Biochemist: The target is a rhodanese domain-containing protein from Cytophagales: MSVDATTFDQELKKNRHKGRIILDVRTSREVARGKIPGATVIDYYKRGFKQKLAQLDKNRPIFIYCAAGVRSLWAMRKMKKMGFRYVFNLKYGFEDWRKKNYPFTKPKQ

The starting nanobody, numbered sequentially along its chain, is: QVQLVESGGGLVQPGGRLRLSCAASGFIPDPELYQWYRQSPGTERELVAAIFSGTPASDYGDSVKGRFTISRDNAKTTVYLEMNSLKPEDTATYYCSAMVFDDDYWGRGTQVTVSS

The two are predicted to dock like this:
């Protein structure tokens, strides 16, 4: 389900101890500028994207995002068809998340 | 088997323009995404452009933003790449792909050479 940053943050906290996976589907260049703390990166545009998703446990809550919410929306639809039970999409992406001062890691230091 | 076929490549001078086309040899069921990639010898494939189904949303590699435009002709299931202000660094083989739920379709590529 696609949710705004406030709801995404709330659901992250609710699922802190449920083996949640935070999934960043952006490019490596985008990720180098910062990501949500603890995010696993699987680039949506790279070959084998579905096969990499298939390695994830489908019973764990998935918190998926990209830069603006378009890539991650399509990725969430794909994951639901694959049998992932709990998928949250950050509706307006990392750009909105950062603008609203939610936590993110800084680029390499 | 359905294949994607790229066309429109060739030799062009710096500052020039080309239009690449990508057409399917048969039916592709409900593609999620069409993409253009490029690759020069000795390098990894690089995303050039992507266009999503059902929305006007598109995305571009940083090196081509503002110079290249991806578009789609829904009537013919054809995807285009308009390339303007071409530079020698744009010299590469350009590949088209279509992502569907179960698999991806790929083209064999078309060569673009930017040289005086």
């Amino acid at each position: 389900m696609s949710v705004d940053a406030t709801t995404f943050d709330q659901e992250l906290k609710k699922n802190r101890h449920k083996g949640r996976i935070i999934l960043d589907v952006r490019t490596s260049r985008e990720v180098a500028r910062g990501k949500i703390p603890g995010a696993t990166v699987i680039d949506y545009y790279k070959r084998g994207f579905k096969q990499k998703l298939a390695q994830l446990d489908k019973n764990r809550p998935i918190f998926i995002y990209c830069a603006a919410g378009v890539r991650s929306l399509w990725a969430m639809r794909k994951m639901k068809k694959m049998g992932f039970r709990y998928v949250f999409n950050l509706k307006y992406g990392f750009e909105d998340w950062r603008k609203k001062n939610y936590p993110f890691t800084k680029p390499k230091q | 088997q359905v294949q994607l076929v790229e066309s429109g490549g060739g030799l062009v001078q710096p500052g020039g323009r080309l239009r690449l086309s990508c057409a399917a040899s048969g039916f592709i069921p409900d593609p999620e995404l069409y993409q253009w990639y490029r690759q020069s010898p000795g390098t990894e494939r690089e995303l050039v452009a992507a266009i999503f189904s059902g929305t006007p949303a598109s995305d571009y590699g940083d090196s081509v933003k503002g110079r290249f435009t991806i578009s789609r002709d829904n009537a013919k299931t054809t995807v285009y790449l308009e390339m303007n202000s071409l530079k020698p660094e744009d010299t590469a083989t350009y590949y088209c792909s279509a992502m569907v739920f179960d698999d991806d379709y790929w083209g064999r590529g078309t060569q673009v050479t930017v040289s005086s």

How does it sit?

Structural biologist: Every structure and binding effect here is computed, not measured. The binder's CDR1 and CDR2 gather around the target's Y44, Y45 and W74. CDR3 reaches the target's K50, K78, K81 and M82, with framework residues contributing alongside.

Biochemist: Is L33→F, in CDR1, a predicted improvement or regression?

Structural biologist: A large improvement, making it the incumbent, our best so far. Both side chains rest against the target's Y44 and Y45, but an aromatic ring probably fits those tyrosines better. CDR3 also gains hydrogen bonds to the target's K78 and G48.

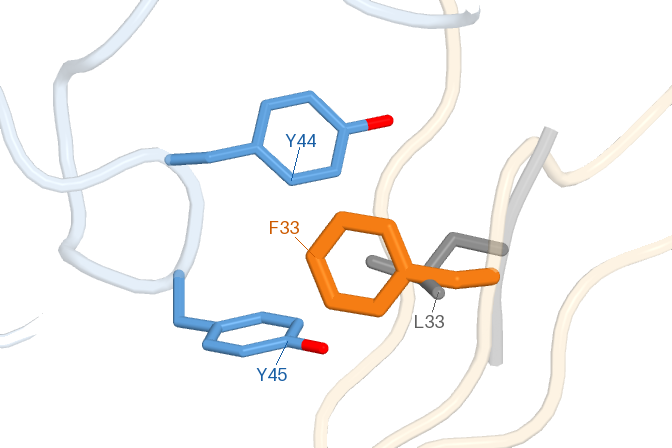
L33→F beside Y44 and Y45, with the old side chain gray, the new one orange and target residues blue. Each close-up shows one of several predicted models, with close polar atoms joined by dashes; the discussion ignores those that don't recur across predictions.

Biochemist: How does M99→D, in CDR3, affect modelled recognition?

Structural biologist: It suffers badly. Methionine lies against the target's Y44, whereas aspartate forms a salt bridge with its K78. The ion pair apparently cannot replace the nonpolar packing.

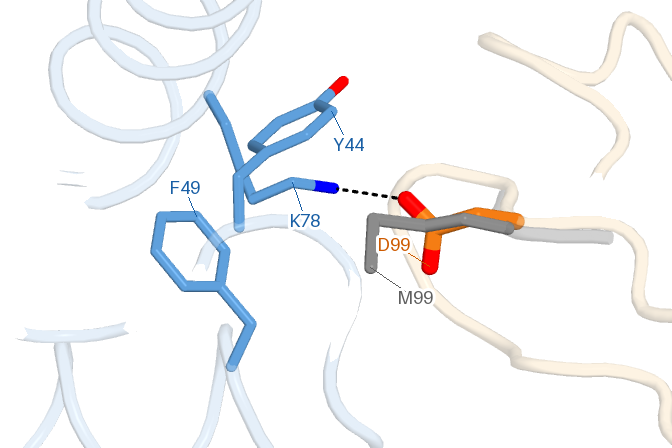
M99→D with the target's Y44, F49 and K78.

Biochemist: True or false: V100→D, in CDR3, is predicted to favor binding.

Structural biologist: True, and it becomes the incumbent. Either residue hydrogen-bonds through its backbone to the target's K78, so the benefit may be indirect: the binder's M99 now also nestles against the target's F49 and K78.

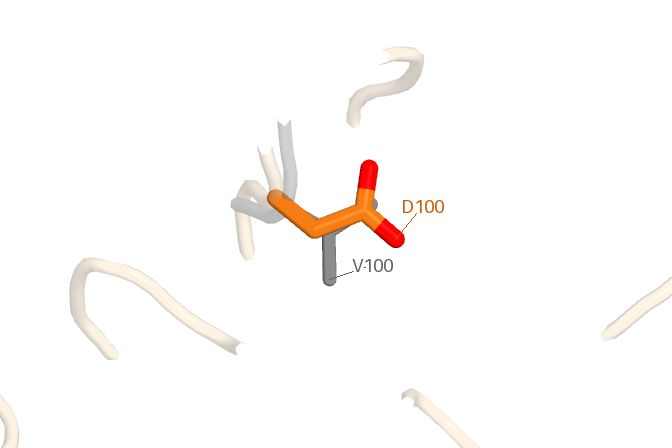
V100→D, with no target residue near enough to draw.

Biochemist: Suppose F33→K were present. Would you expect a poorer binder?

Structural biologist: Yes, far poorer. Lysine still touches the target's Y44 but loses Y45, and framework salt bridges to the target's R29 and R33 disappear. A flexible, charged chain seems ill suited to this aromatic patch.

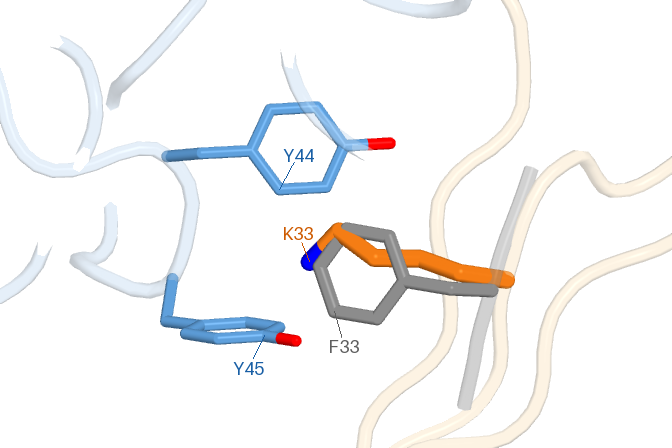
F33→K with the target's Y44 and Y45.

Biochemist: Does D59→L, in CDR2, improve on the incumbent's predicted binding?

Structural biologist: No, it is a large regression. Aspartate hydrogen-bonds to the target's Y45 and pairs with its R71. Leucine leans on Y45 but can supply neither polar interaction, which likely explains the loss.

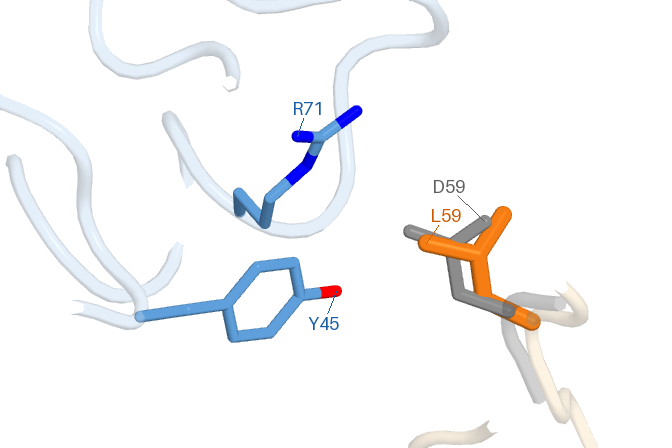
D59→L with the target's Y45 and R71.

Biochemist: Help me understand what E32→A, in CDR1, does to recognition.

Structural biologist: Predicted recognition drops sharply. Glutamate hydrogen-bonds to the target's Y44, lies along W74 and forms a salt bridge with K78. Alanine only grazes W74, and the binder shifts position, suggesting that glutamate anchors it.

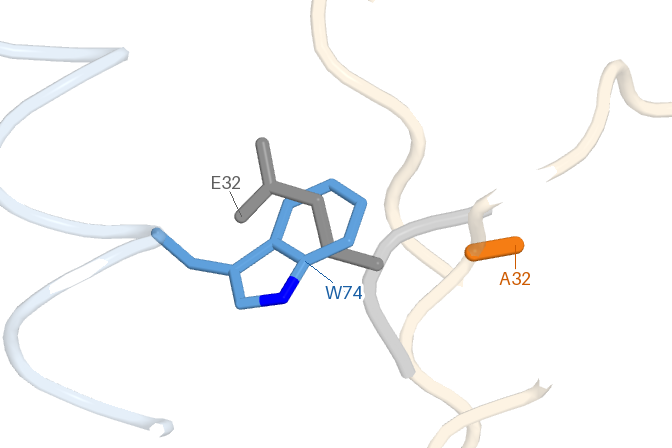
E32→A with the target's W74, the old binder laid onto the new pose.

Biochemist: True or false: the mutation D59→V should favor modelled binding.

Structural biologist: False; it disfavors it. Valine hardly reaches the target's Y45, and both the hydrogen bond there and the salt bridge to R71 are gone.

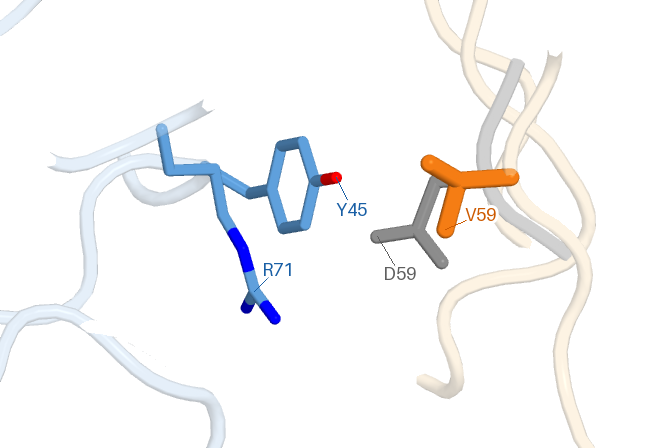
D59→V with the target's Y45 and R71.

Biochemist: With D59→E, would the predicted binder be poorer?

Structural biologist: No, about as good, so the incumbent stays. Glutamate keeps the bonds to the target's Y45 and R71. The carboxylate seems to matter more than chain length.

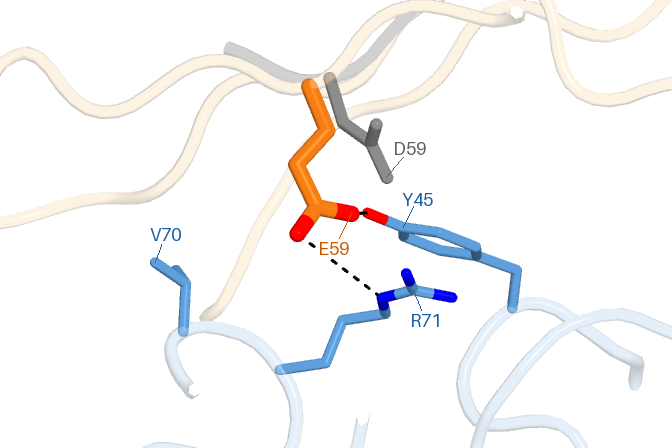
D59→E with the target's Y45, V70 and R71.

Biochemist: Is F52→T, in CDR2, a computed gain or loss?

Structural biologist: A large loss. Phenylalanine spans the target's Y45, V70, R71 and W74, while threonine reaches only W74. It is probably too small to fill that space.

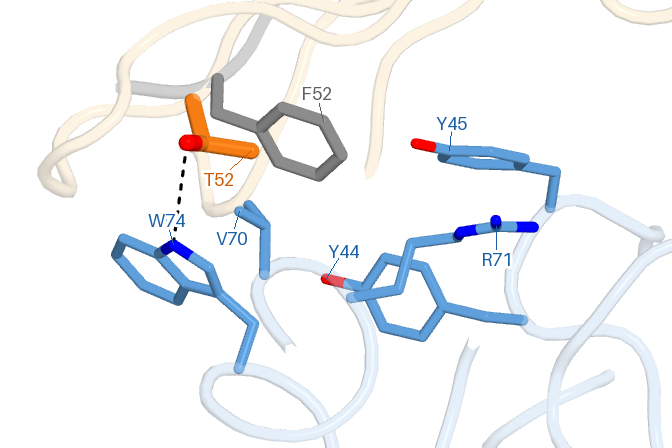
F52→T with the target's Y44, Y45, V70, R71 and W74.

Biochemist: I wonder how F52→A together with S53→R affects recognition.

Structural biologist: It is predicted to suffer greatly, and this mutant has no reliable placement. It removes the ring and puts a bulky cation where serine touched the target's W74, near R71. Either change could be responsible.

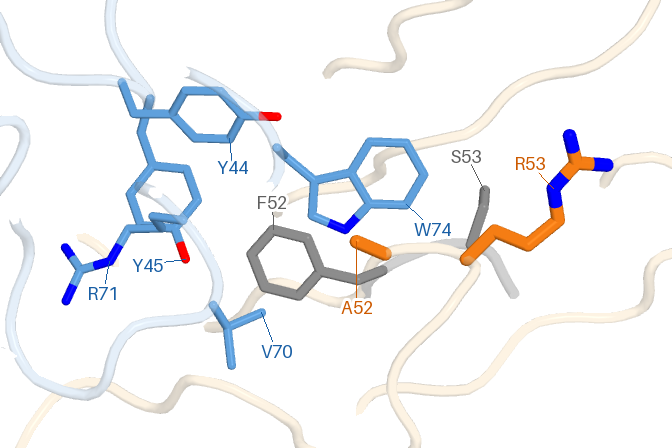
F52→A and S53→R laid onto the earlier pose, with the target's Y44, Y45, V70, R71 and W74.

Biochemist: True or false: D59→G helps predicted binding.

Structural biologist: False; it hurts severely. Glycine holds no lasting contact with the target. Removing the carboxylate that links to the target's Y45 and R71 appears costly even with no bulk added.

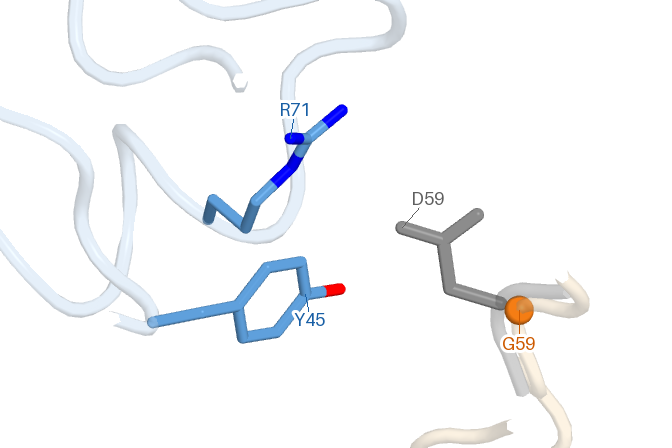
D59→G with the target's Y45 and R71.

Biochemist: Suppose CDR3 carried F101→M. Would modelled binding weaken?

Structural biologist: No, it stays about level, and we keep phenylalanine. Methionine gives up the target's K50 and M82 but retains packing on K78 and K81, plus the backbone bond to K78. Covering those lysines' hydrocarbon stems may suffice.

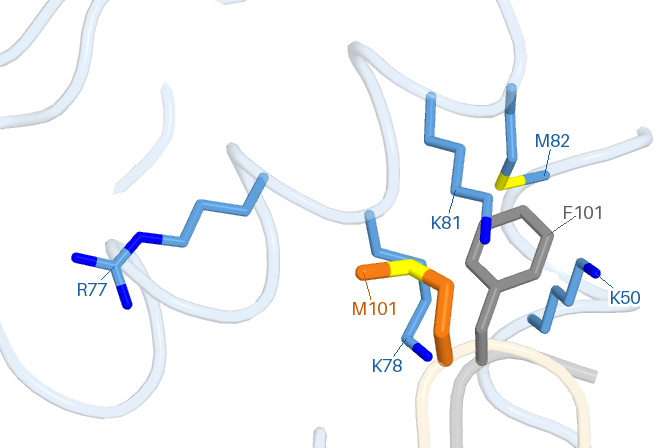
F101→M with the target's K50, R77, K78, K81 and M82.

Biochemist: Is D100→S with D104→Y, both in CDR3, a predicted improvement or regression?

Structural biologist: An improvement, and the new incumbent. Serine keeps the backbone bond to the target's K78. At binder position 104, aspartate touched the target's R47 and bonded to the G48 backbone; tyrosine bonds to the Y45 backbone and lies against K46 and R47. This mutant alone cannot apportion the credit.

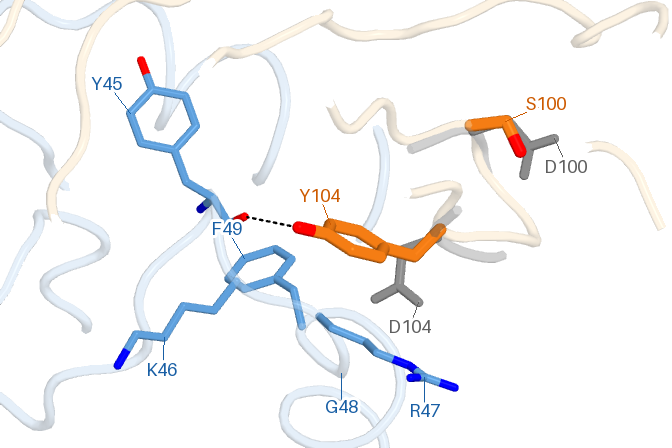
D104→Y and D100→S, with the target's Y45, K46, R47, G48 and F49.

Biochemist: What does D59→Y do to computed recognition?

Structural biologist: It falls steeply, with no dependable pose to inspect. Tyrosine lacks the charge to pair with the target's R71 and may also crowd Y45.

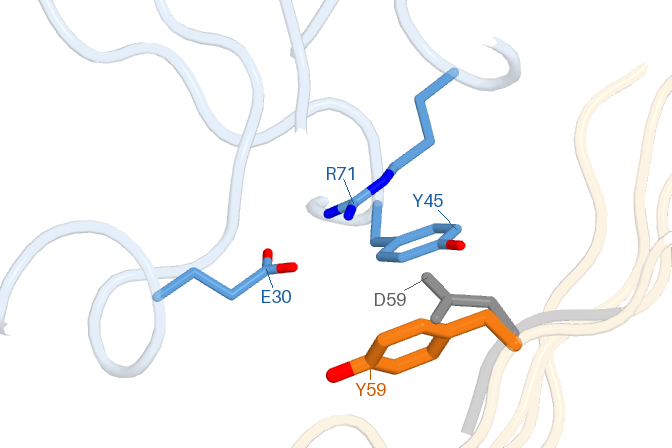
D59→Y laid onto the earlier pose, with the target's E30, Y45 and R71.

Biochemist: True or false: F52→L plus F101→L is expected to favor binding.

Structural biologist: False; it strongly disfavors it. The binder's L52 keeps the ring's partners and adds the target's Y44, but L101 loses its hold on the target. The binder's S100 and Y104 also lose their hydrogen bonds. That hints at a disturbed CDR3, though neither mutation appears alone.

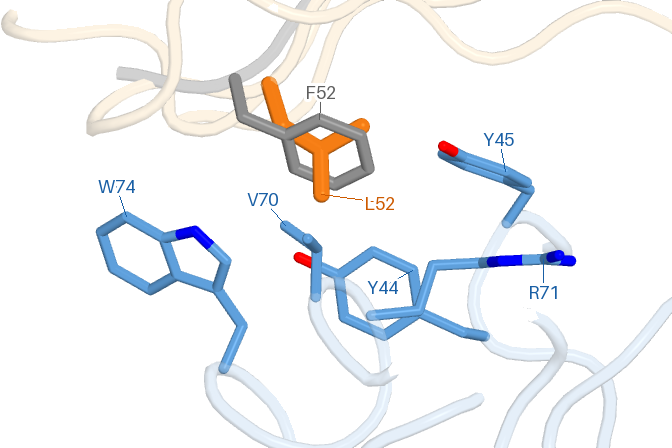
F52→L with the target's Y44, Y45, V70, R71 and W74.

Biochemist: Suppose we had S100→D. Would predicted binding be poorer?

Structural biologist: No, much the same, so serine stays. The backbone bond to the target's K78 persists. Since restoring aspartate changes little, the earlier paired gain most likely comes from D104→Y.

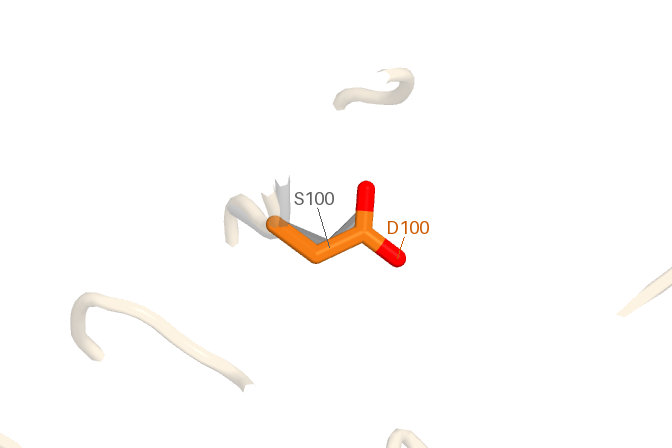
S100→D, with no target residue near enough to draw.

Biochemist: Which design is best overall?

Structural biologist: The one carrying L33→F, V100→S and D104→Y: QVQLVESGGGLVQPGGRLRLSCAASGFIPDPEFYQWYRQSPGTERELVAAIFSGTPASDYGDSVKGRFTISRDNAKTTVYLEMNSLKPEDTATYYCSAMSFDDYYWGRGTQVTVSS

Its interface is confidently modelled, and its predicted binding is far better than the starting design's.

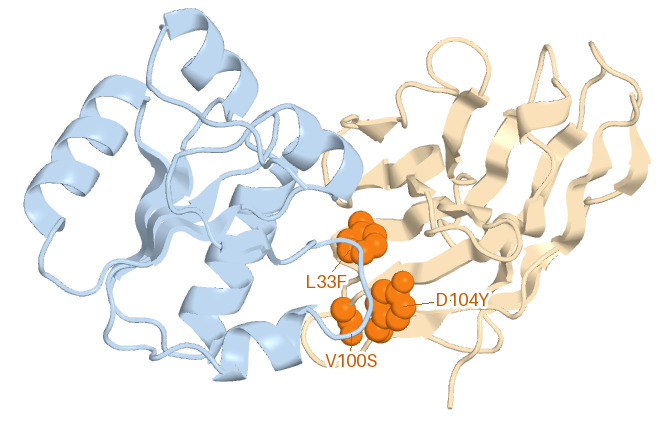
The final complex, target pale blue and binder pale orange, with side chains that differ from the start as orange spheres.

Biochemist: So what does this target want from a binder?

Structural biologist: The predictions favor aromatic packing combined with well-placed acids. They prefer phenylalanine at binder position 33, against the target's Y44 and Y45, and at 52, spanning Y45, V70, R71 and W74. They favor glutamate at binder position 32, reaching the target's Y44 and K78, and aspartate or glutamate at 59, linking Y45 and R71.

In CDR3, they favor methionine at 99, serine or aspartate at 100, phenylalanine or methionine at 101, and tyrosine at 104. They argue against shrinking 32 or 52, putting lysine at 33, or removing the carboxylate at 59. Although the target's surface is rich in positive charge, they also disfavor trading the packing of the binder's M99 for a salt bridge.